An arginine on one of the target's helices stood out at this binding site, its long, positively charged side chain facing a cluster of acidic binder residues. Nearby lay a hydrophobic stretch edged with more charges. The target was a histidine-containing phosphotransfer protein from Myrtoideae, and the design was an 86-residue minibinder that met it mainly through its first and third helices.

Target sequence: MMDLINSFLRDGDNSMRDLADLLNARNVDFTKVTTAAHLIKGGGNSLGGCRVVAAARALINASFDQDKLRCETSHEWVVNEYYHFRDILRTLYQMERAVINNESRRRG

Starting binder: MKKDDLSKEELIKKAERMKKELKKDHRVMEKNGDSNAGLFEKLMKELFKLFDEFKKSSDSKIDEILKKILEVIRQIMKVNREAAKK

The two are predicted to dock like this:
Amino acid sequence: MMDLINSFLRDGDNSMRDLADLLNARNVDFTKVTTAAHLIKGGGNSLGGCRVVAAARALINASFDQDKLRCETSHEWVVNEYYHFRDILRTLYQMERAVINNESRRRG
Amino acid sequence: MKKDDLSKEELIKKAERMKKELKKDHRVMEKNGDSNAGLFEKLMKELFKLFDEFKKSSDSKIDEILKKILEVIRQIMKVNREAAKK
């Protein structure tokens, strides 16, 4: 669980930067937009981020249609849902750490 | 303590944010007619009850309550994974 969270948050944070750069470009590379969105969708599926998966799917569909306006709208949705999901995952990570640390404290 | 451990108060603040996000997930399930919306609601209510117990608990009971919270969250995540596939 904790390793999966760390891996996803690293990939997700990178994807947020990549999507912003890609959609600010004069010519949008829709293949790279799709790749970044698939990373978010895959991690959301694995960790139970149902709303972030829906947002990522919308971005993938917009990118497949090469529709820049829908990509921009879907990107805003992905960013919002990703950072809300990230807060949940960080909370879960910290709760698991708190349990582990309390068990370790009893060793001494 | 380790520097990246959160205090009880910080965990309570994060739990309040989690409550808001789970309510959004539940509303989406209801809107979509997800067959697991009722199970999600039951798990969500149990989790919120455990958050209240955590808030009121003494330091000696925090570990026990956190383990129960984590188990309920794992069940909620299972339900969310099923919803995400559709």

Every structure here was computed, and every change in binding is a model's prediction for that variant, with nothing measured. Each candidate was built on the running best and compared with it.

The first candidate, D25W in the binder's first helix, underperformed the starting design in silico. The aspartate had formed a salt bridge with that arginine, the target's R51, and rested against its C50. Tryptophan lay against the target's R51, F85 and I88, but the salt bridge disappeared, as did a backbone hydrogen bond between binder E21 and R51. The added hydrophobic contact apparently could not pay for those losses.

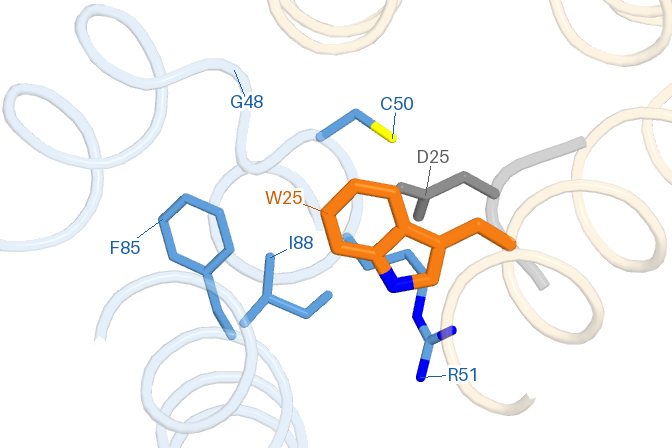
D25W near target G48, C50, R51, F85 and I88, with the old side chain in gray, the new one in orange and target residues in blue. Here and below, any dashes link polar atoms that lie close in one sampled model; some don't hold up in repeat predictions, and the text doesn't count them.

With K3G and D63R together, the modelled interface improved, and this candidate became the running best. Binder position 3, in the opening loop, had no lasting target contact before or after. In the third helix, D63 had touched the target's N102, and arginine also reached its E103. A positive charge may suit that acidic neighbor, although it came close to the target's R106 too. Neither mutation was tested alone, so neither can take the credit.

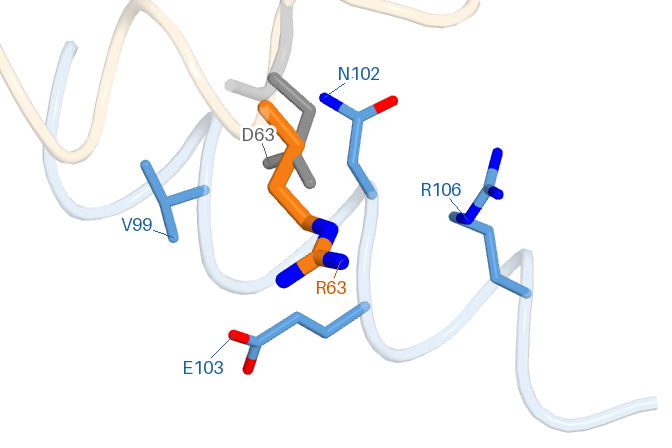
D63R with target V99, N102, E103 and R106.

The predicted effect of L11S, in the first helix, was strongly negative. Leucine had leaned on the target's Q94, whereas serine made no consistent contact. Binder F51 also lost touch with the target's M95, and binder A84 lost its backbone hydrogen bond to the target's R57. Such scattered losses suggest that the leucine helped to seat the binder as a whole.

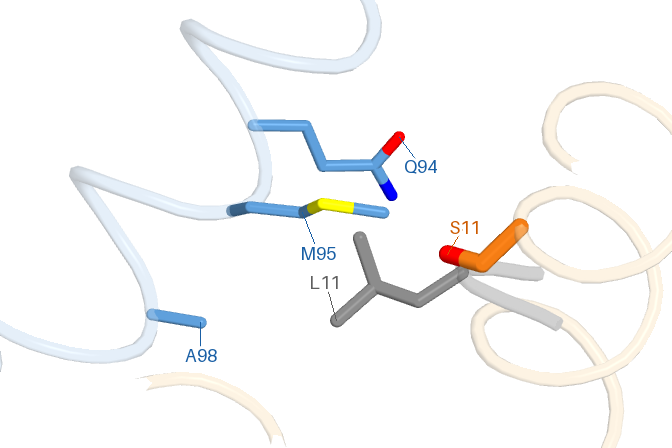
L11S with target Q94, M95 and A98.

E21Q, further along that helix, left the modelled interface about the same. Glutamine gave up the salt bridge to the target's R51 but kept the backbone hydrogen bond with it, along with a hydrogen bond to the target's H84 and packing against H84 and I88. The charge at binder position 21 therefore seemed dispensable. The running best kept its glutamate.

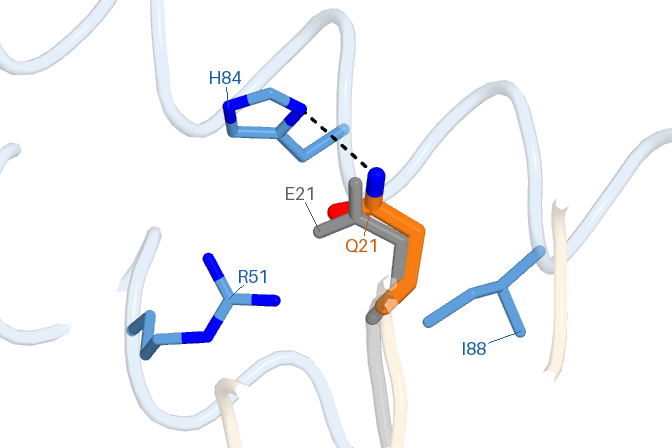
E21Q with target R51, H84 and I88.

Under D25M, the modelled interface deteriorated sharply. Methionine only grazed the target's R51 and I88, and both the salt bridge and binder E21's backbone hydrogen bond with R51 were lost. Tryptophan had cost the same bonds while offering more packing, which may explain its milder penalty. Both results pointed to a real role for the aspartate in holding the arginine.

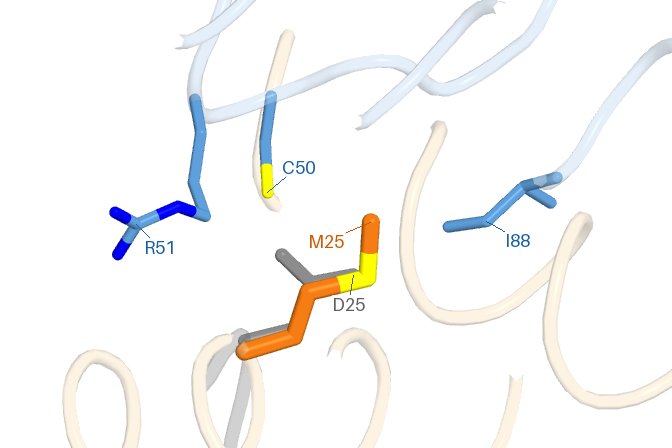
D25M with target C50, R51 and I88.

E21M underperformed the running best by a wide margin in silico. Methionine still rested on the target's H84 and I88, but it had no bonds to R51 or H84. Since glutamine had managed without the charge, the missing hydrogen bonds were the likelier cause.

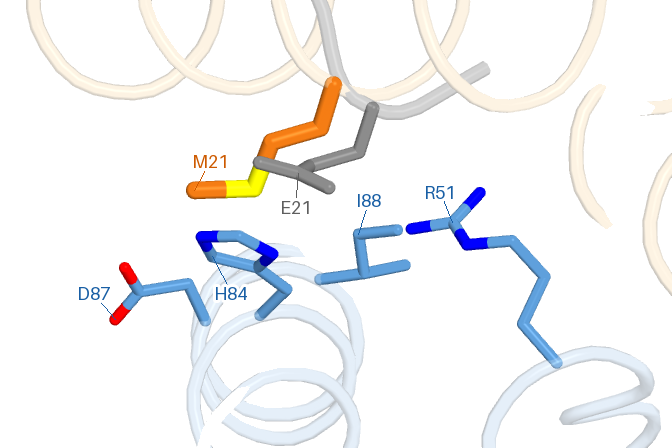
E21M with target R51, H84, D87 and I88.

A83V, near the end of the third helix, had a positive predicted effect. Alanine had hardly reached the target's C50, while valine packed against it. Two extra methyl groups probably filled a small gap beside the fairly nonpolar cysteine. The running best now carried K3G, D63R and A83V.

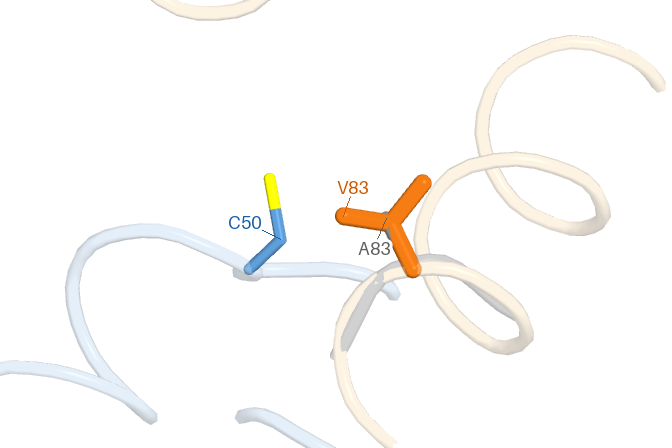
A83V with target C50.

The next candidate combined L66I and I69V in the third helix, and the modelled interface deteriorated badly. Binder L66 had sat on the target's M95 and V99, and binder I69 on M95. The binder now adopted a different pose, with I66 against the target's M1 and E96 and V69 against its L92. Altered branching and reduced bulk may have spoiled the fit around M95, but the two mutations could not be judged separately.

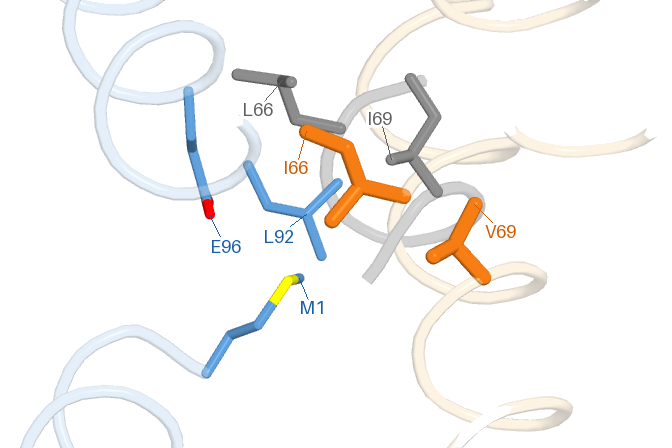
L66I and I69V with target M1, L92 and E96, the old binder superimposed on the new pose.

I73V, one turn further on, had an essentially neutral predicted effect and was not retained. Valine packed against the target's L92 as isoleucine had. Binder M77 lost its contact with L92 while binder M18 gained one, so the surrounding hydrophobic residues seemed able to accommodate the smaller side chain.

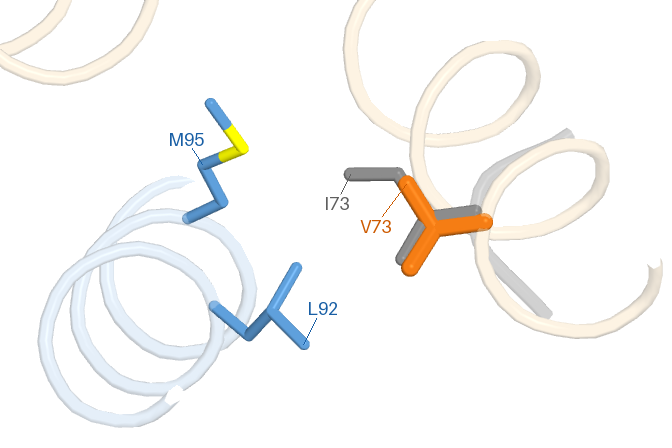
I73V with target L92 and M95.

For N80D, also in the third helix, the predicted effect was heavily negative. Asparagine had hydrogen-bonded to the backbone of the target's G48. Aspartate stayed against that glycine without the bond, and a new contact between binder L11 and the target's M95 did not rescue it. Aspartate cannot donate a hydrogen bond, and its charge may have been costly so close to the target's backbone.

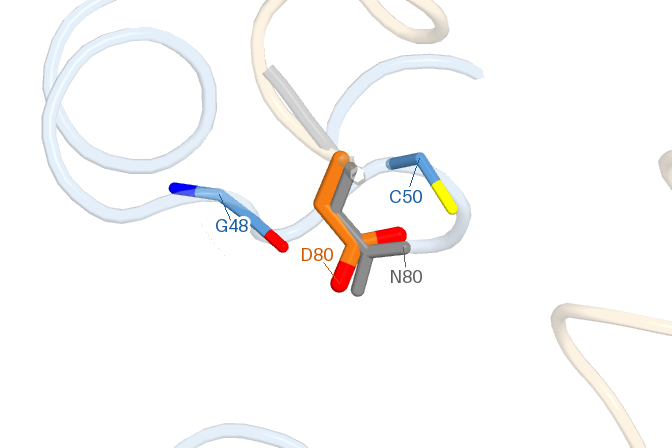
N80D with target G48 and C50.

L66Y fell far short of the running best in silico. Leucine's packing on the target's M95 and V99 was gone, and the binder took up another pose, in which tyrosine lay against the target's E96 and hydrogen-bonded to the backbone of L92 and E96. The ring probably did not fit the space leucine had filled, and new bonds in a displaced pose did not compensate.

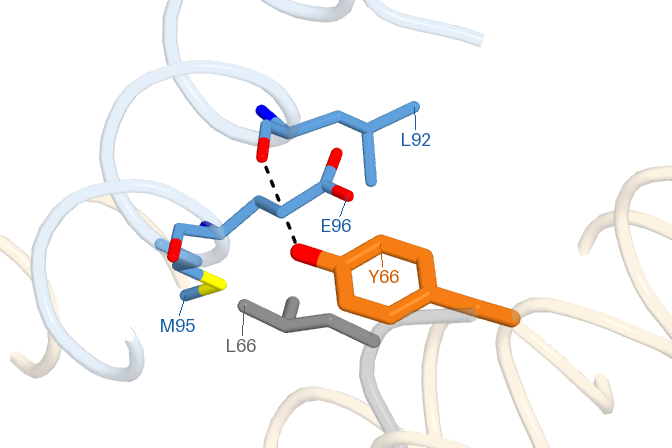
L66Y with target L92, M95 and E96, the old binder superimposed on the new pose.

E21Y outperformed the running best in silico and was carried forward. Tyrosine gave up the salt bridge to the target's R51 and the hydrogen bond to its H84, but kept the backbone hydrogen bond with R51 and packed against R51, H84, F85 and I88. Elsewhere, binder K14 gained contact with the target's Q94, and binder I69 left its M95.

A broad ring plausibly suits a pocket lined with aromatic, aliphatic and arginine side chains. Glutamate, glutamine and tyrosine all preserved the backbone bond with R51, whereas methionine did not, so that bond may be what the tolerated residues had in common.

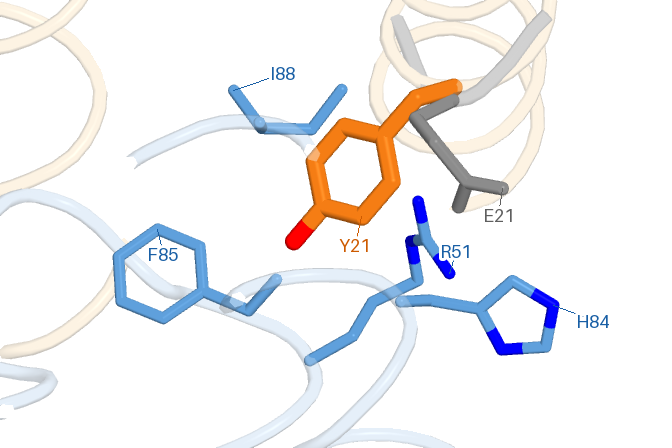
E21Y with target R51, H84, F85 and I88.

When M18Q in the first helix was paired with V83M, the modelled interface deteriorated. Binder M18 had covered the target's I88, T91 and L92, while glutamine touched only I88. Methionine at binder position 83 still met the target's C50. The reduced hydrophobic coverage was a plausible cause, though V83M may have contributed.

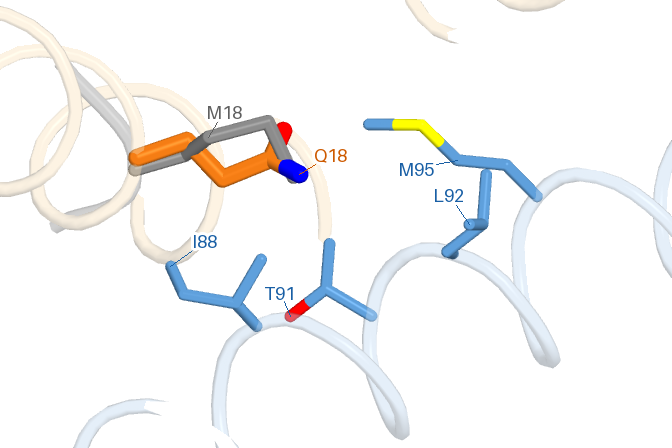
M18Q with target I88, T91, L92 and M95.

R81K, late in the third helix, performed on a par with the running best in silico and was not kept. Lysine preserved the positive charge and the packing against the target's S46, and added a hydrogen bond to that residue's backbone. Binder D4 also came to rest on the target's R97. These additions brought no clear predicted benefit.

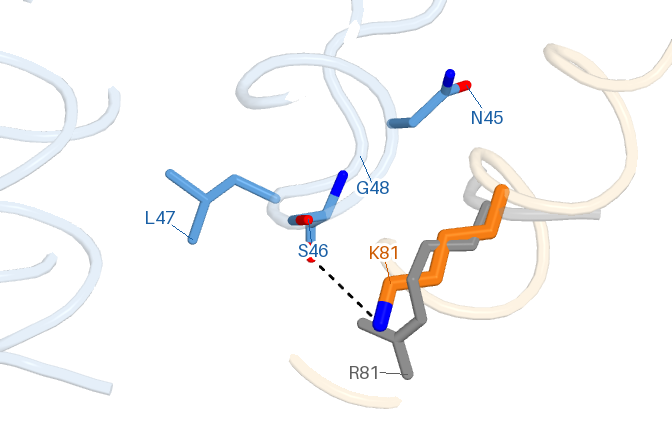
R81K with target N45, S46, L47 and G48.

Together, K2L and E71K left the modelled interface essentially unchanged, and the running best stood. Neither binder position, one in the opening loop and one in the third helix, held a persistent target contact before or after. That likely explains why even a charge reversal made so little difference.

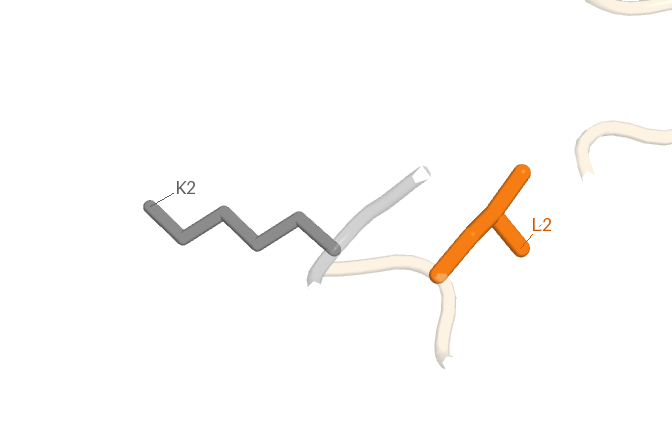
K2L, with no target residue close enough to be drawn.

The predicted effect of N80G was roughly neutral, so asparagine stayed. Glycine lost the hydrogen bond to the backbone of the target's G48 and only brushed G48 and C50. This put N80D in a different light: if the bond could go at little cost, aspartate's penalty more likely came from the charge it introduced.

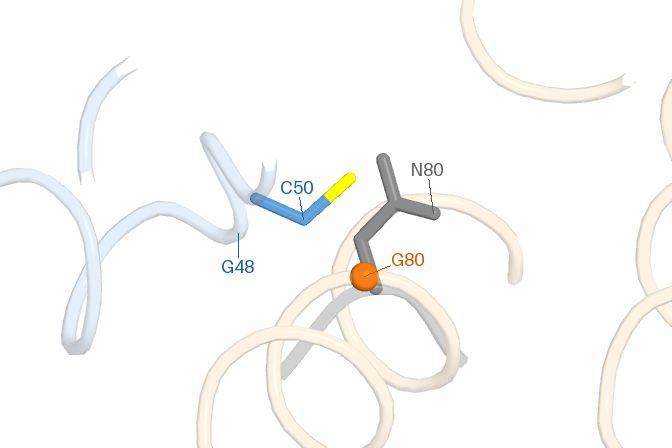
N80G with target G48 and C50.

V83I underperformed severely in silico. Valine had packed against the target's C50, but the binder moved to a different pose in which isoleucine had no stable target contact. One added carbon may have been too much for this spot. However, methionine had kept the C50 contact in the double mutant, so rigid, branched bulk is a likelier culprit than size alone.

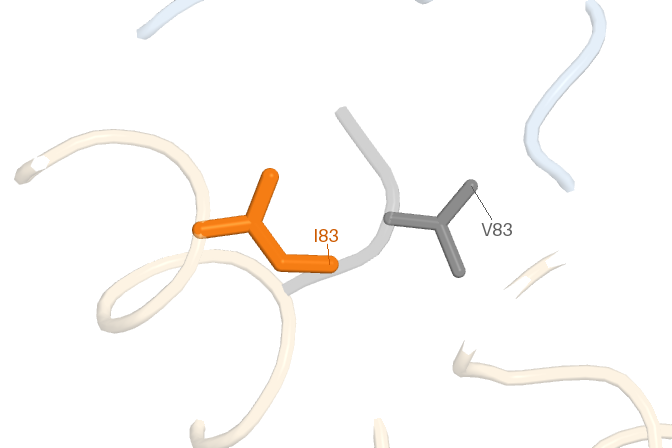
V83I with the old binder superimposed on the new pose and no target residue close enough to be drawn.

The best design overall carried K3G, E21Y, D63R and A83V. It far outperformed the starting binder in silico, and its interface was predicted with confidence.

Final binder: MKGDDLSKEELIKKAERMKKYLKKDHRVMEKNGDSNAGLFEKLMKELFKLFDEFKKSSDSKIREILKKILEVIRQIMKVNREVAKK

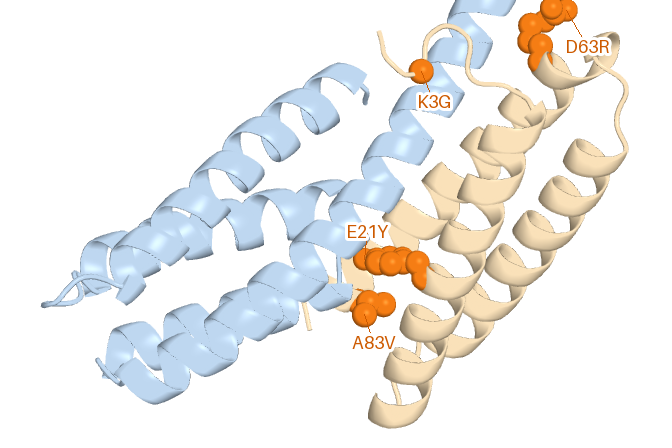
The final complex, with the target in pale blue, the binder in pale orange and side chains that differ from the start as orange spheres.

For this target, the predictions favor engaging its R51 in complementary ways: an aspartate at binder position 25 for the salt bridge, and a tyrosine at 21 that keeps the backbone hydrogen bond while packing against the target's H84, F85 and I88. They also favor well-fitted hydrophobic side chains, with leucine at binder position 11, leucine at 66 against the target's M95 and V99, isoleucine or valine at 73 against its L92, and valine at 83 against its C50. Methionine at 18 and arginine at 63 belong to the favored design, though their evidence came only from paired mutations.

Binder L70 and M77 completed the modelled hydrophobic face, and binder R17, K67 and R74 formed salt bridges with the target's D87, E103 and E96, respectively, but none of these was varied. Binder position 80 tolerated asparagine or glycine, and 81 either arginine or lysine. The predictions argue against hydrophobic replacements at 25, methionine at 21, serine at 11, aspartate at 80, and the tyrosine at 66 or isoleucine at 83 that each shifted the binder out of its pose.